Q: What is the target?

A: It is a DUF3168 domain-containing protein from Actinomycetes, or possibly one domain of it.

Q: Here is the target: MTAREDIAAAASTVTGLKVTPYYRQNLTAGNGFVRFGERTRPSNGFGWLDTWEIWIASPADIEAAEKWIEANQDALLAALDPAEMLVTSLTPSELVLGSVNTPGIVVRGVRGA

And here is the starting minibinder: SREIVDAAADAIPNLGKRVLEIALDSGPQIFNLADVARMDLDASGVLTLTRRDGKSVRIQLSARDELAVRRELRRRA

In silico complex, binder last:
């Protein structure tokens, strides 16, 4: 299974989350996808590092979105451990999905390539 | 010491995630473990990481990172 598929499956183990391995539009709250961020060569010279992103839509209402994040963030971060992804941030963001902006979060992390 | 509350990630070096994160004087460094052929940690806390091509780096670990690496090396033994 690819890194992308492992990450999507791990994130989808959280109740109420459905994360697909590839980009999709028309997300409702709890739905998301995995996106490849970049491949970089670290200055230490050891191999390559891949940055992966998980985009997950939240409820549109600001108060509801913040409550949703606080209710789910610990479970989501714990669920990602088996995907061998060192998470570096979880950030509330406006998700740009084609011509539409949707409130959500972006989880970023690194894996050895 | 400070209380560690990490909602975003395990901020401690994570040897099981295909990477090793080490705090250096120049800032945190992330090493791809897939390119590591050998890890040697001496009694003084100096870690030597040897790449698959035979090149190596030597790193003086902090006390925190030394404990984490020793635990992982014992787990793999």
């Amino acid at each position: 299974m690819t890194a992308r598929e492992d990450i999507a499956a791990a994130a989808s183990t959280v109740t109420g989350l459905k994360v697909t391995p590839y980009y999709r539009q028309n997300l409702t709250a709890g739905n998301g996808f995995v996106r490849f961020g970049e491949r970089t060569r670290p200055s230490n010279g050891f191999g390559w590092l891949d940055t992966w992103e998980i985009w997950i839509a939240s409820p549109a209402d600001i108060e509801a979105a913040e409550k949703w994040i606080e209710a789910n963030q610990d479970a989501l971060l714990a669920a990602l451990d088996p995907a061998e992804m060192l998470v570096t941030s979880l950030t509330p963001s406006e998700l740009v999905l084609g011509s539409v902006n949707t409130p959500g979060i972006v989880v970023r992390g690194v894996r050895g390539a | 010491s400070r209380e560690i509350v990490d909602a975003a990630a395990d901020a401690i070096p994570n040897l099981g995630k295909r990477v090793l994160e080490i705090a250096l004087d120049s800032g945190p460094q992330i090493f791809n473990l897939a390119d590591v052929a050998r890890m040697d940690l001496d009694a003084s806390g100096v870690l030597t990481l040897t790449r698959r091509d035979g090149k190596s780096v030597r790193i003086q670990l902090s006390a925190r990172d030394e404990l984490a690496v020793r635990r992982e090396l014992r787990r793999r033994a």

Where is the site?

A: It covers target residues P42 to L49, D81 to E84, L86 and V110 to A113, a mix of loops and strands. All structures and effects described here are computed predictions about the interface, not measurements.

Q: What does R18Q/F31Y do to the binder?

A: The starting design has no reliable placement on the target, so neither old residue has known contacts. The variant scores about level with it and is also unplaced, so both mutations are dropped.

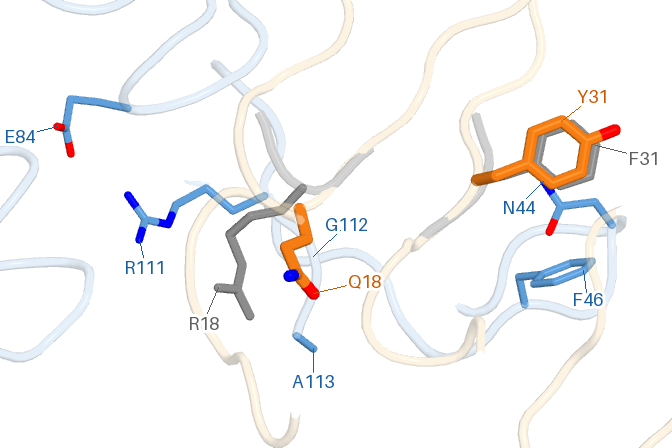
R18Q/F31Y near target N44, F46, R111 and G112, with old side chains gray, new ones orange and target residues blue. Throughout, dashed lines are the polar contacts of just the one model drawn; the text counts only contacts that most of the models share.

Q: What about N14R/N32S?

A: Neither asparagine has a defined partner. The pair is predicted to stabilize the complex greatly, and this becomes the parent sequence. R14 forms a salt bridge with target D81 and rests on L86. S32 sits against target G47 and G112, hydrogen bonding to the backbones of W48 and A113. Either mutation, or both, could be responsible.

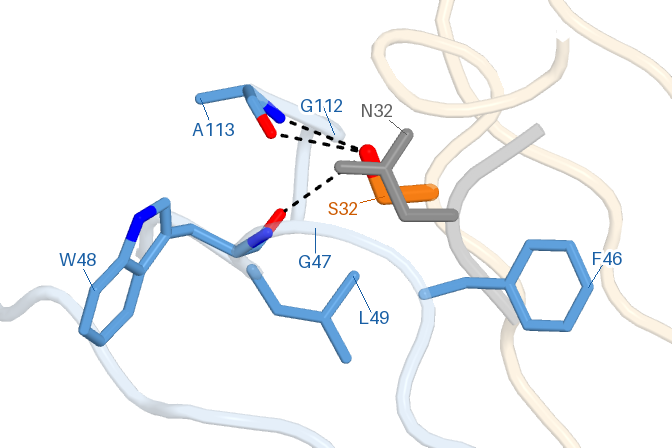
N32S with target G47, W48, G112 and A113.

Q: And E21Y?

A: E21, in the binder's first strand, lies against target L86. The variant scores far below the parent sequence and loses its defined placement. A rigid ring may not fit where the flexible glutamate does.

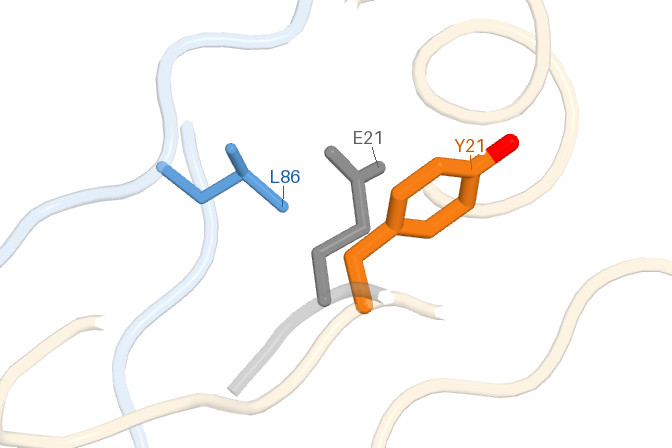
E21Y beside target L86.

Q: How does S32D fare?

A: S32, in the second strand, bonds to target backbone at W48 and A113. Aspartate is expected to hurt badly, leaving the binding mode uncertain. It probably suits this spot poorly because it adds charge and cannot donate a side-chain hydrogen bond.

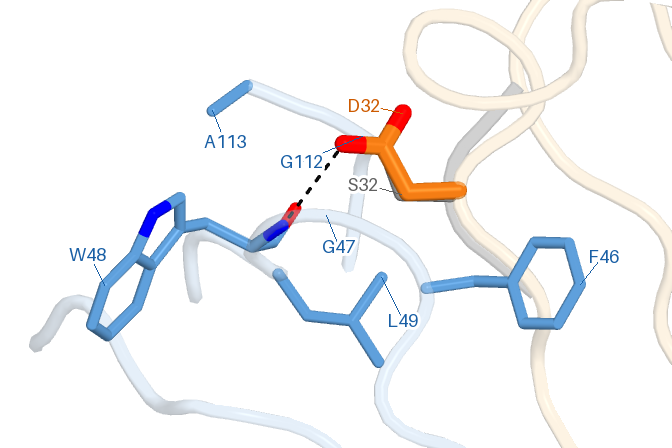
S32D with target G47, W48, G112 and A113.

Q: And S32A?

A: This removes the serine hydroxyl beside target W48 and A113, and is predicted to bind worse. A32 touches target G47, W48 and L49 and bonds backbone to backbone with F46, but the serine's hydrogen bonds vanish, as does binder K17's salt bridge to E84. Small size alone seems insufficient.

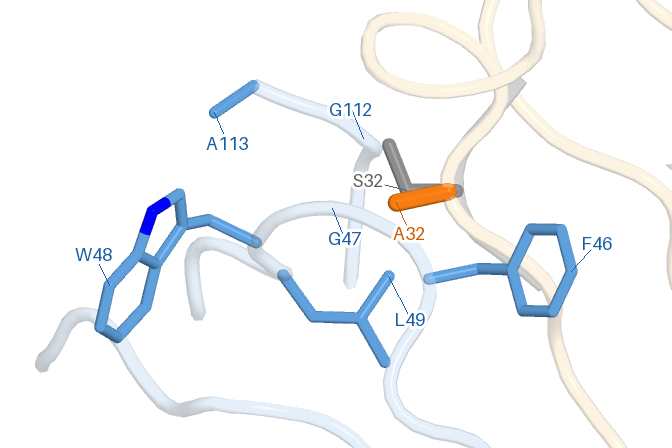
S32A with target F46, G47, W48 and L49.

Q: What happens with Q29A/L49M?

A: Binder Q29 hydrogen bonds to target N44, and binder L49 leans on target F46. The pair is predicted to destabilize the complex severely, and no dependable arrangement remains. The missing amide or the altered hydrophobic fit could be to blame.

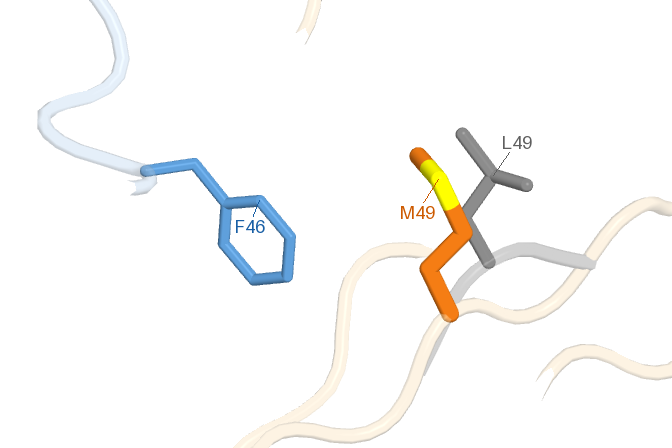
L49M beside target F46.

Q: What about E21V?

A: It replaces the glutamate resting on target L86, and scores below the parent sequence. Valine only grazes L86, and binder R14 and V19 lose touch with that residue too. Taken with tyrosine, this suggests that reach and flexibility count for more than hydrophobicity here.

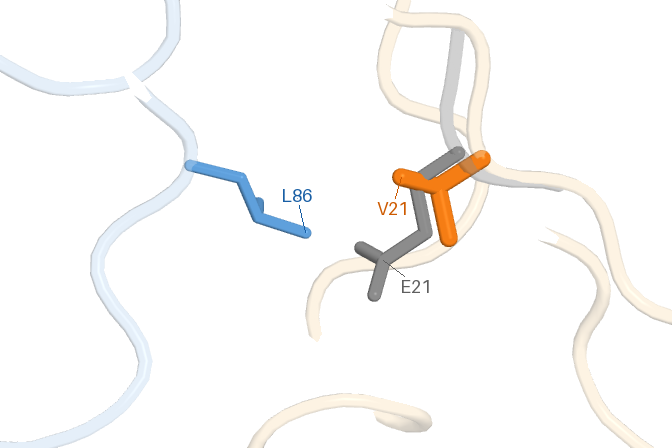
E21V beside target L86.

Q: And R14I/S32D?

A: R14 pairs with target D81, while S32 bonds to W48 and A113. The variant is predicted to bind much worse and has no settled position. S32D does that alone, so R14's contribution stays unclear.

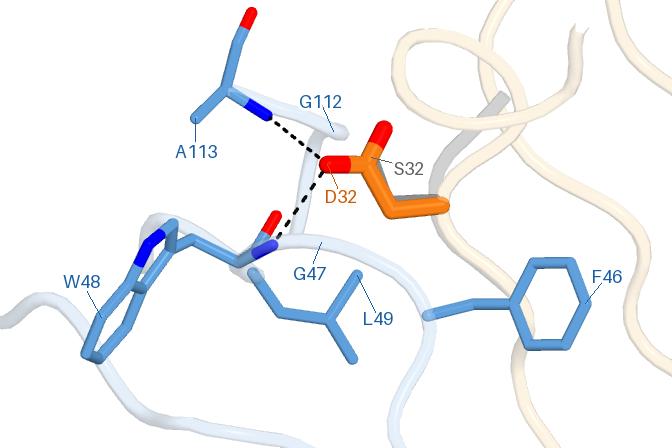
S32D with target G47, W48, G112 and A113.

Q: What does I30L/D35G do?

A: Binder I30 contacts target L49 and L86, with a backbone hydrogen bond to N44, and D35 brushes G47. The variant scores about the same, so the parent sequence stays. L30 keeps N44 and L49 but not L86, G35 has no stable partner, and some nearby contacts disappear. The contacts do not explain the tie.

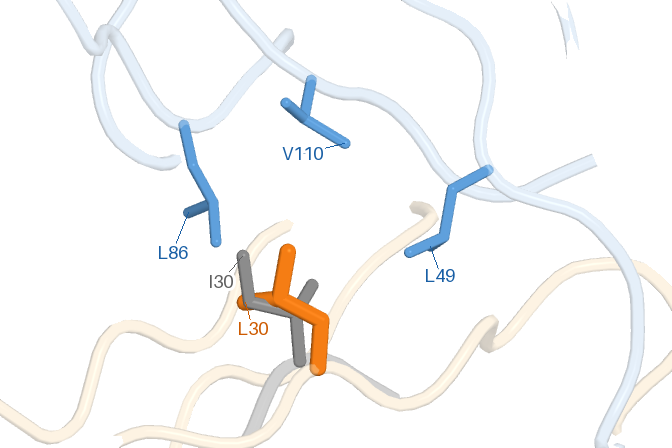
I30L with target L49, L86 and V110.

Q: How about L15K/S32Y?

A: L15 skims target P82, and S32 nestles between G47 and G112. The pair is expected to hurt. The binder shifts, with K15 forming a salt bridge to target E84 and Y32 lying on G47, G112 and A113. The serine's hydrogen bonds and the R14 bridge to D81 are lost, perhaps because the ring needs room.

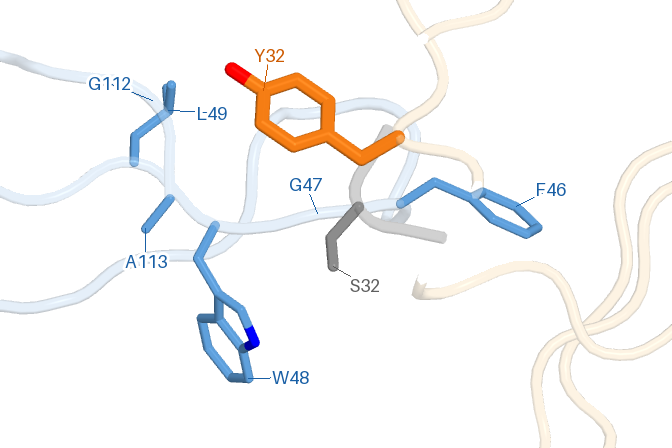
S32Y with target G47, G112 and A113, the old binder laid onto the new pose.

Q: And S32R?

A: Again the serine bonded to target W48 and A113 is replaced. The variant scores far below the parent sequence, with no trustworthy docking. A long, charged side chain probably fits badly so close to the target's backbone.

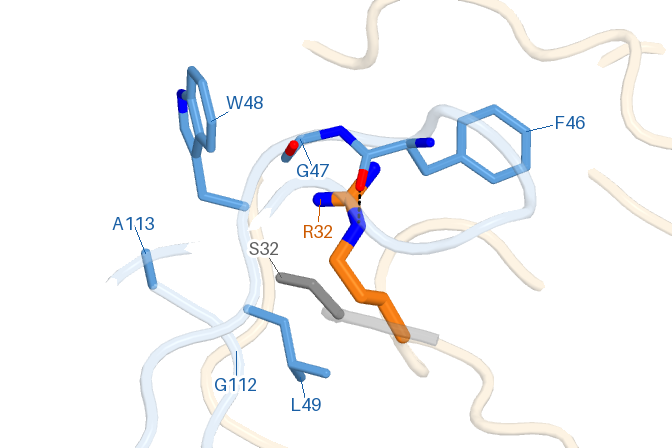
S32R with target G47, W48, G112 and A113.

Q: What comes of L15W/R18H?

A: L15 only skims target P82. R18 touches target G112 and R111, putting two positive charges close together. The variant is predicted to bind better and becomes the parent sequence. W15 still just brushes P82, while H18 keeps touching R111 and G112 and hydrogen bonds to R111. Relief of charge repulsion is plausible, though neither mutation is tested alone.

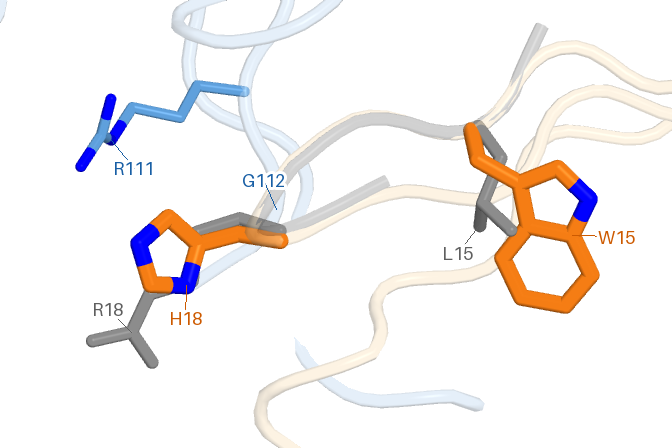
L15W/R18H with target R111 and G112.

Q: And A34D?

A: A34, in a binder loop, rests on target A113. The mutation is expected to help and is carried forward. D34 keeps that contact, while binder K17 gains contact with A83 and V19 with R111. No new salt bridge explains the gain, which may reflect a subtle reseating.

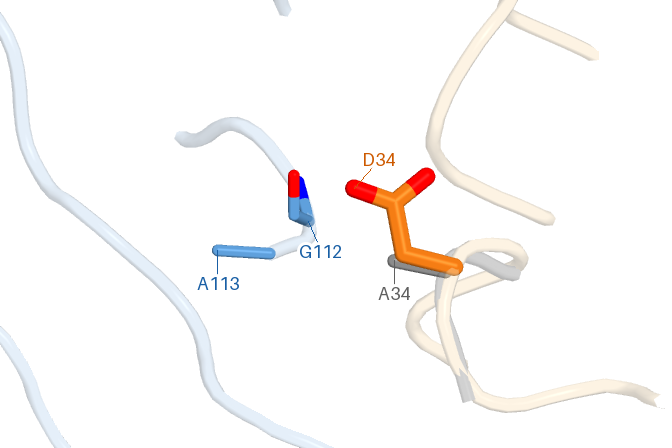
A34D with target G112 and A113.

Q: What does F31S do?

A: F31, in the second strand, lies against target N44 and F46. Serine is predicted to destabilize the complex sharply. It makes only glancing contact with target L49, and binder Q29 loses its hydrogen bond to N44. The ring likely supports this loop of the target.

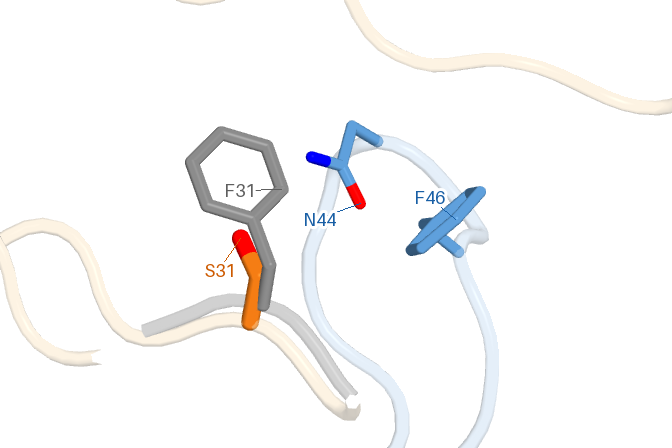
F31S with target N44 and F46.

Q: And F31L/D35T?

A: F31 covers target N44 and F46, and in this parent sequence D35 touches F46 and G47 and bonds to G47's backbone. The variant scores far lower. L31 retains both partners, but T35 loses F46 and the hydrogen bond. Either that loss or the missing ring could matter.

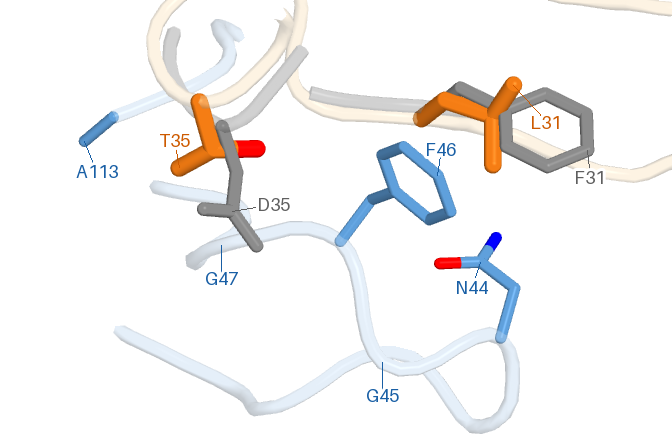
F31L/D35T with target N44, F46 and G47.

Q: How does S32D fare in this parent sequence?

A: Here S32 touches target G112 and bonds to A113's backbone. Aspartate is expected to hurt, though less than before. The binder stays placed, with D32 touching G47, W48 and G112 and bonding to W48's backbone. However, both it and D34 lose A113, possibly because the two acids repel each other.

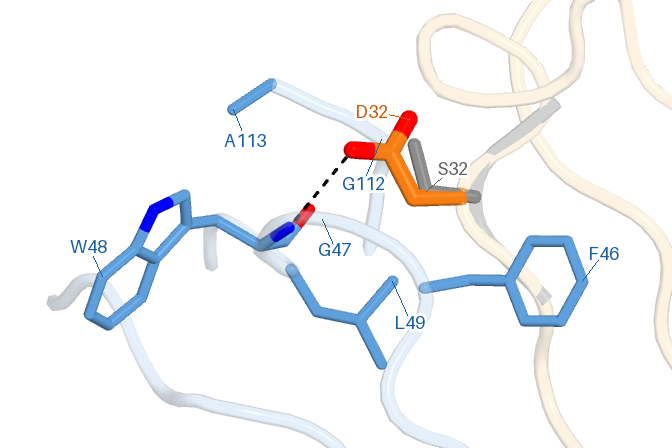
S32D with target G47, W48, G112 and A113.

Q: What about G16L?

A: G16, in a binder loop, lightly touches target P82 and A83. The variant is predicted to bind far worse, and its placement becomes uncertain. Leucine may crowd the target or disfavor a turn that glycine allows.

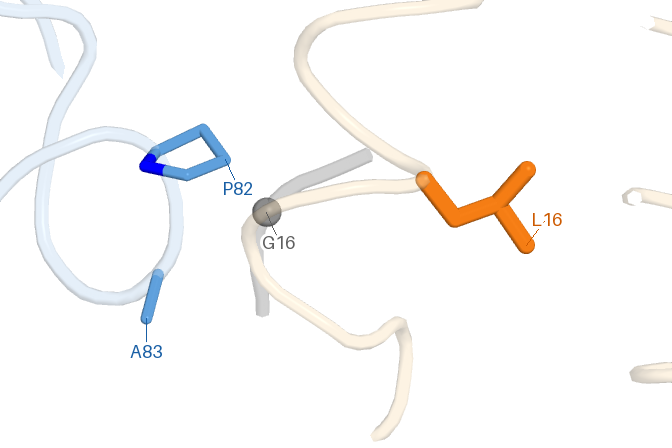
G16L near target P82 and A83, the variant laid onto the earlier design's pose.

Q: Which design comes out best?

A: The one carrying N14R/L15W/R18H/N32S/A34D, which scores far above the start and has a confidently predicted interface: SREIVDAAADAIPRWGKHVLEIALDSGPQIFSLDDVARMDLDASGVLTLTRRDGKSVRIQLSARDELAVRRELRRRA

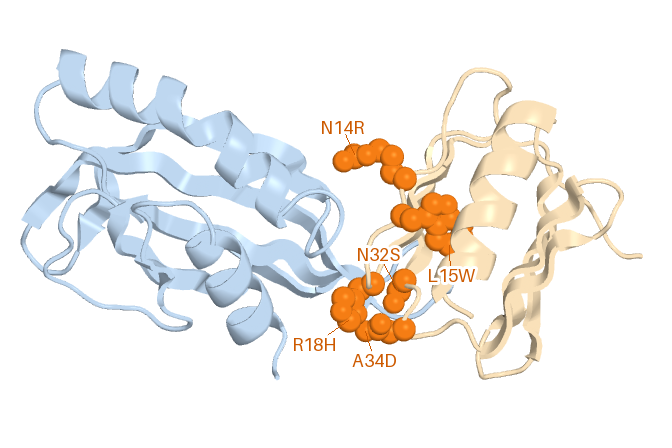
The whole final complex, with the target pale blue, the binder pale orange and side chains that differ from the start as orange spheres.

Q: What does this target want from a binder?

A: The predictions favor close cover of target N44 to G47. Binder F31, D35, V36, L49, R51 and V57 gather around target F46, while Q29 and I30 hydrogen bond to N44. A large side chain at 31, such as phenylalanine, appears important, and position 32 prefers serine, small and able to bond to target backbone.

On the acidic loop, the modelled interface pairs binder R14 with D81 and K17 with E84. Binder V19, E21 and I30 cover target L86. Histidine at 18 near target R111 and aspartate at 34 beside A113 are also favored, although the support for positions 14, 15 and 18 comes only from paired mutations.

The predictions argue against charge, bulk or loss of the hydroxyl at 32, serine at 31, tyrosine or valine at 21, and leucine in place of G16.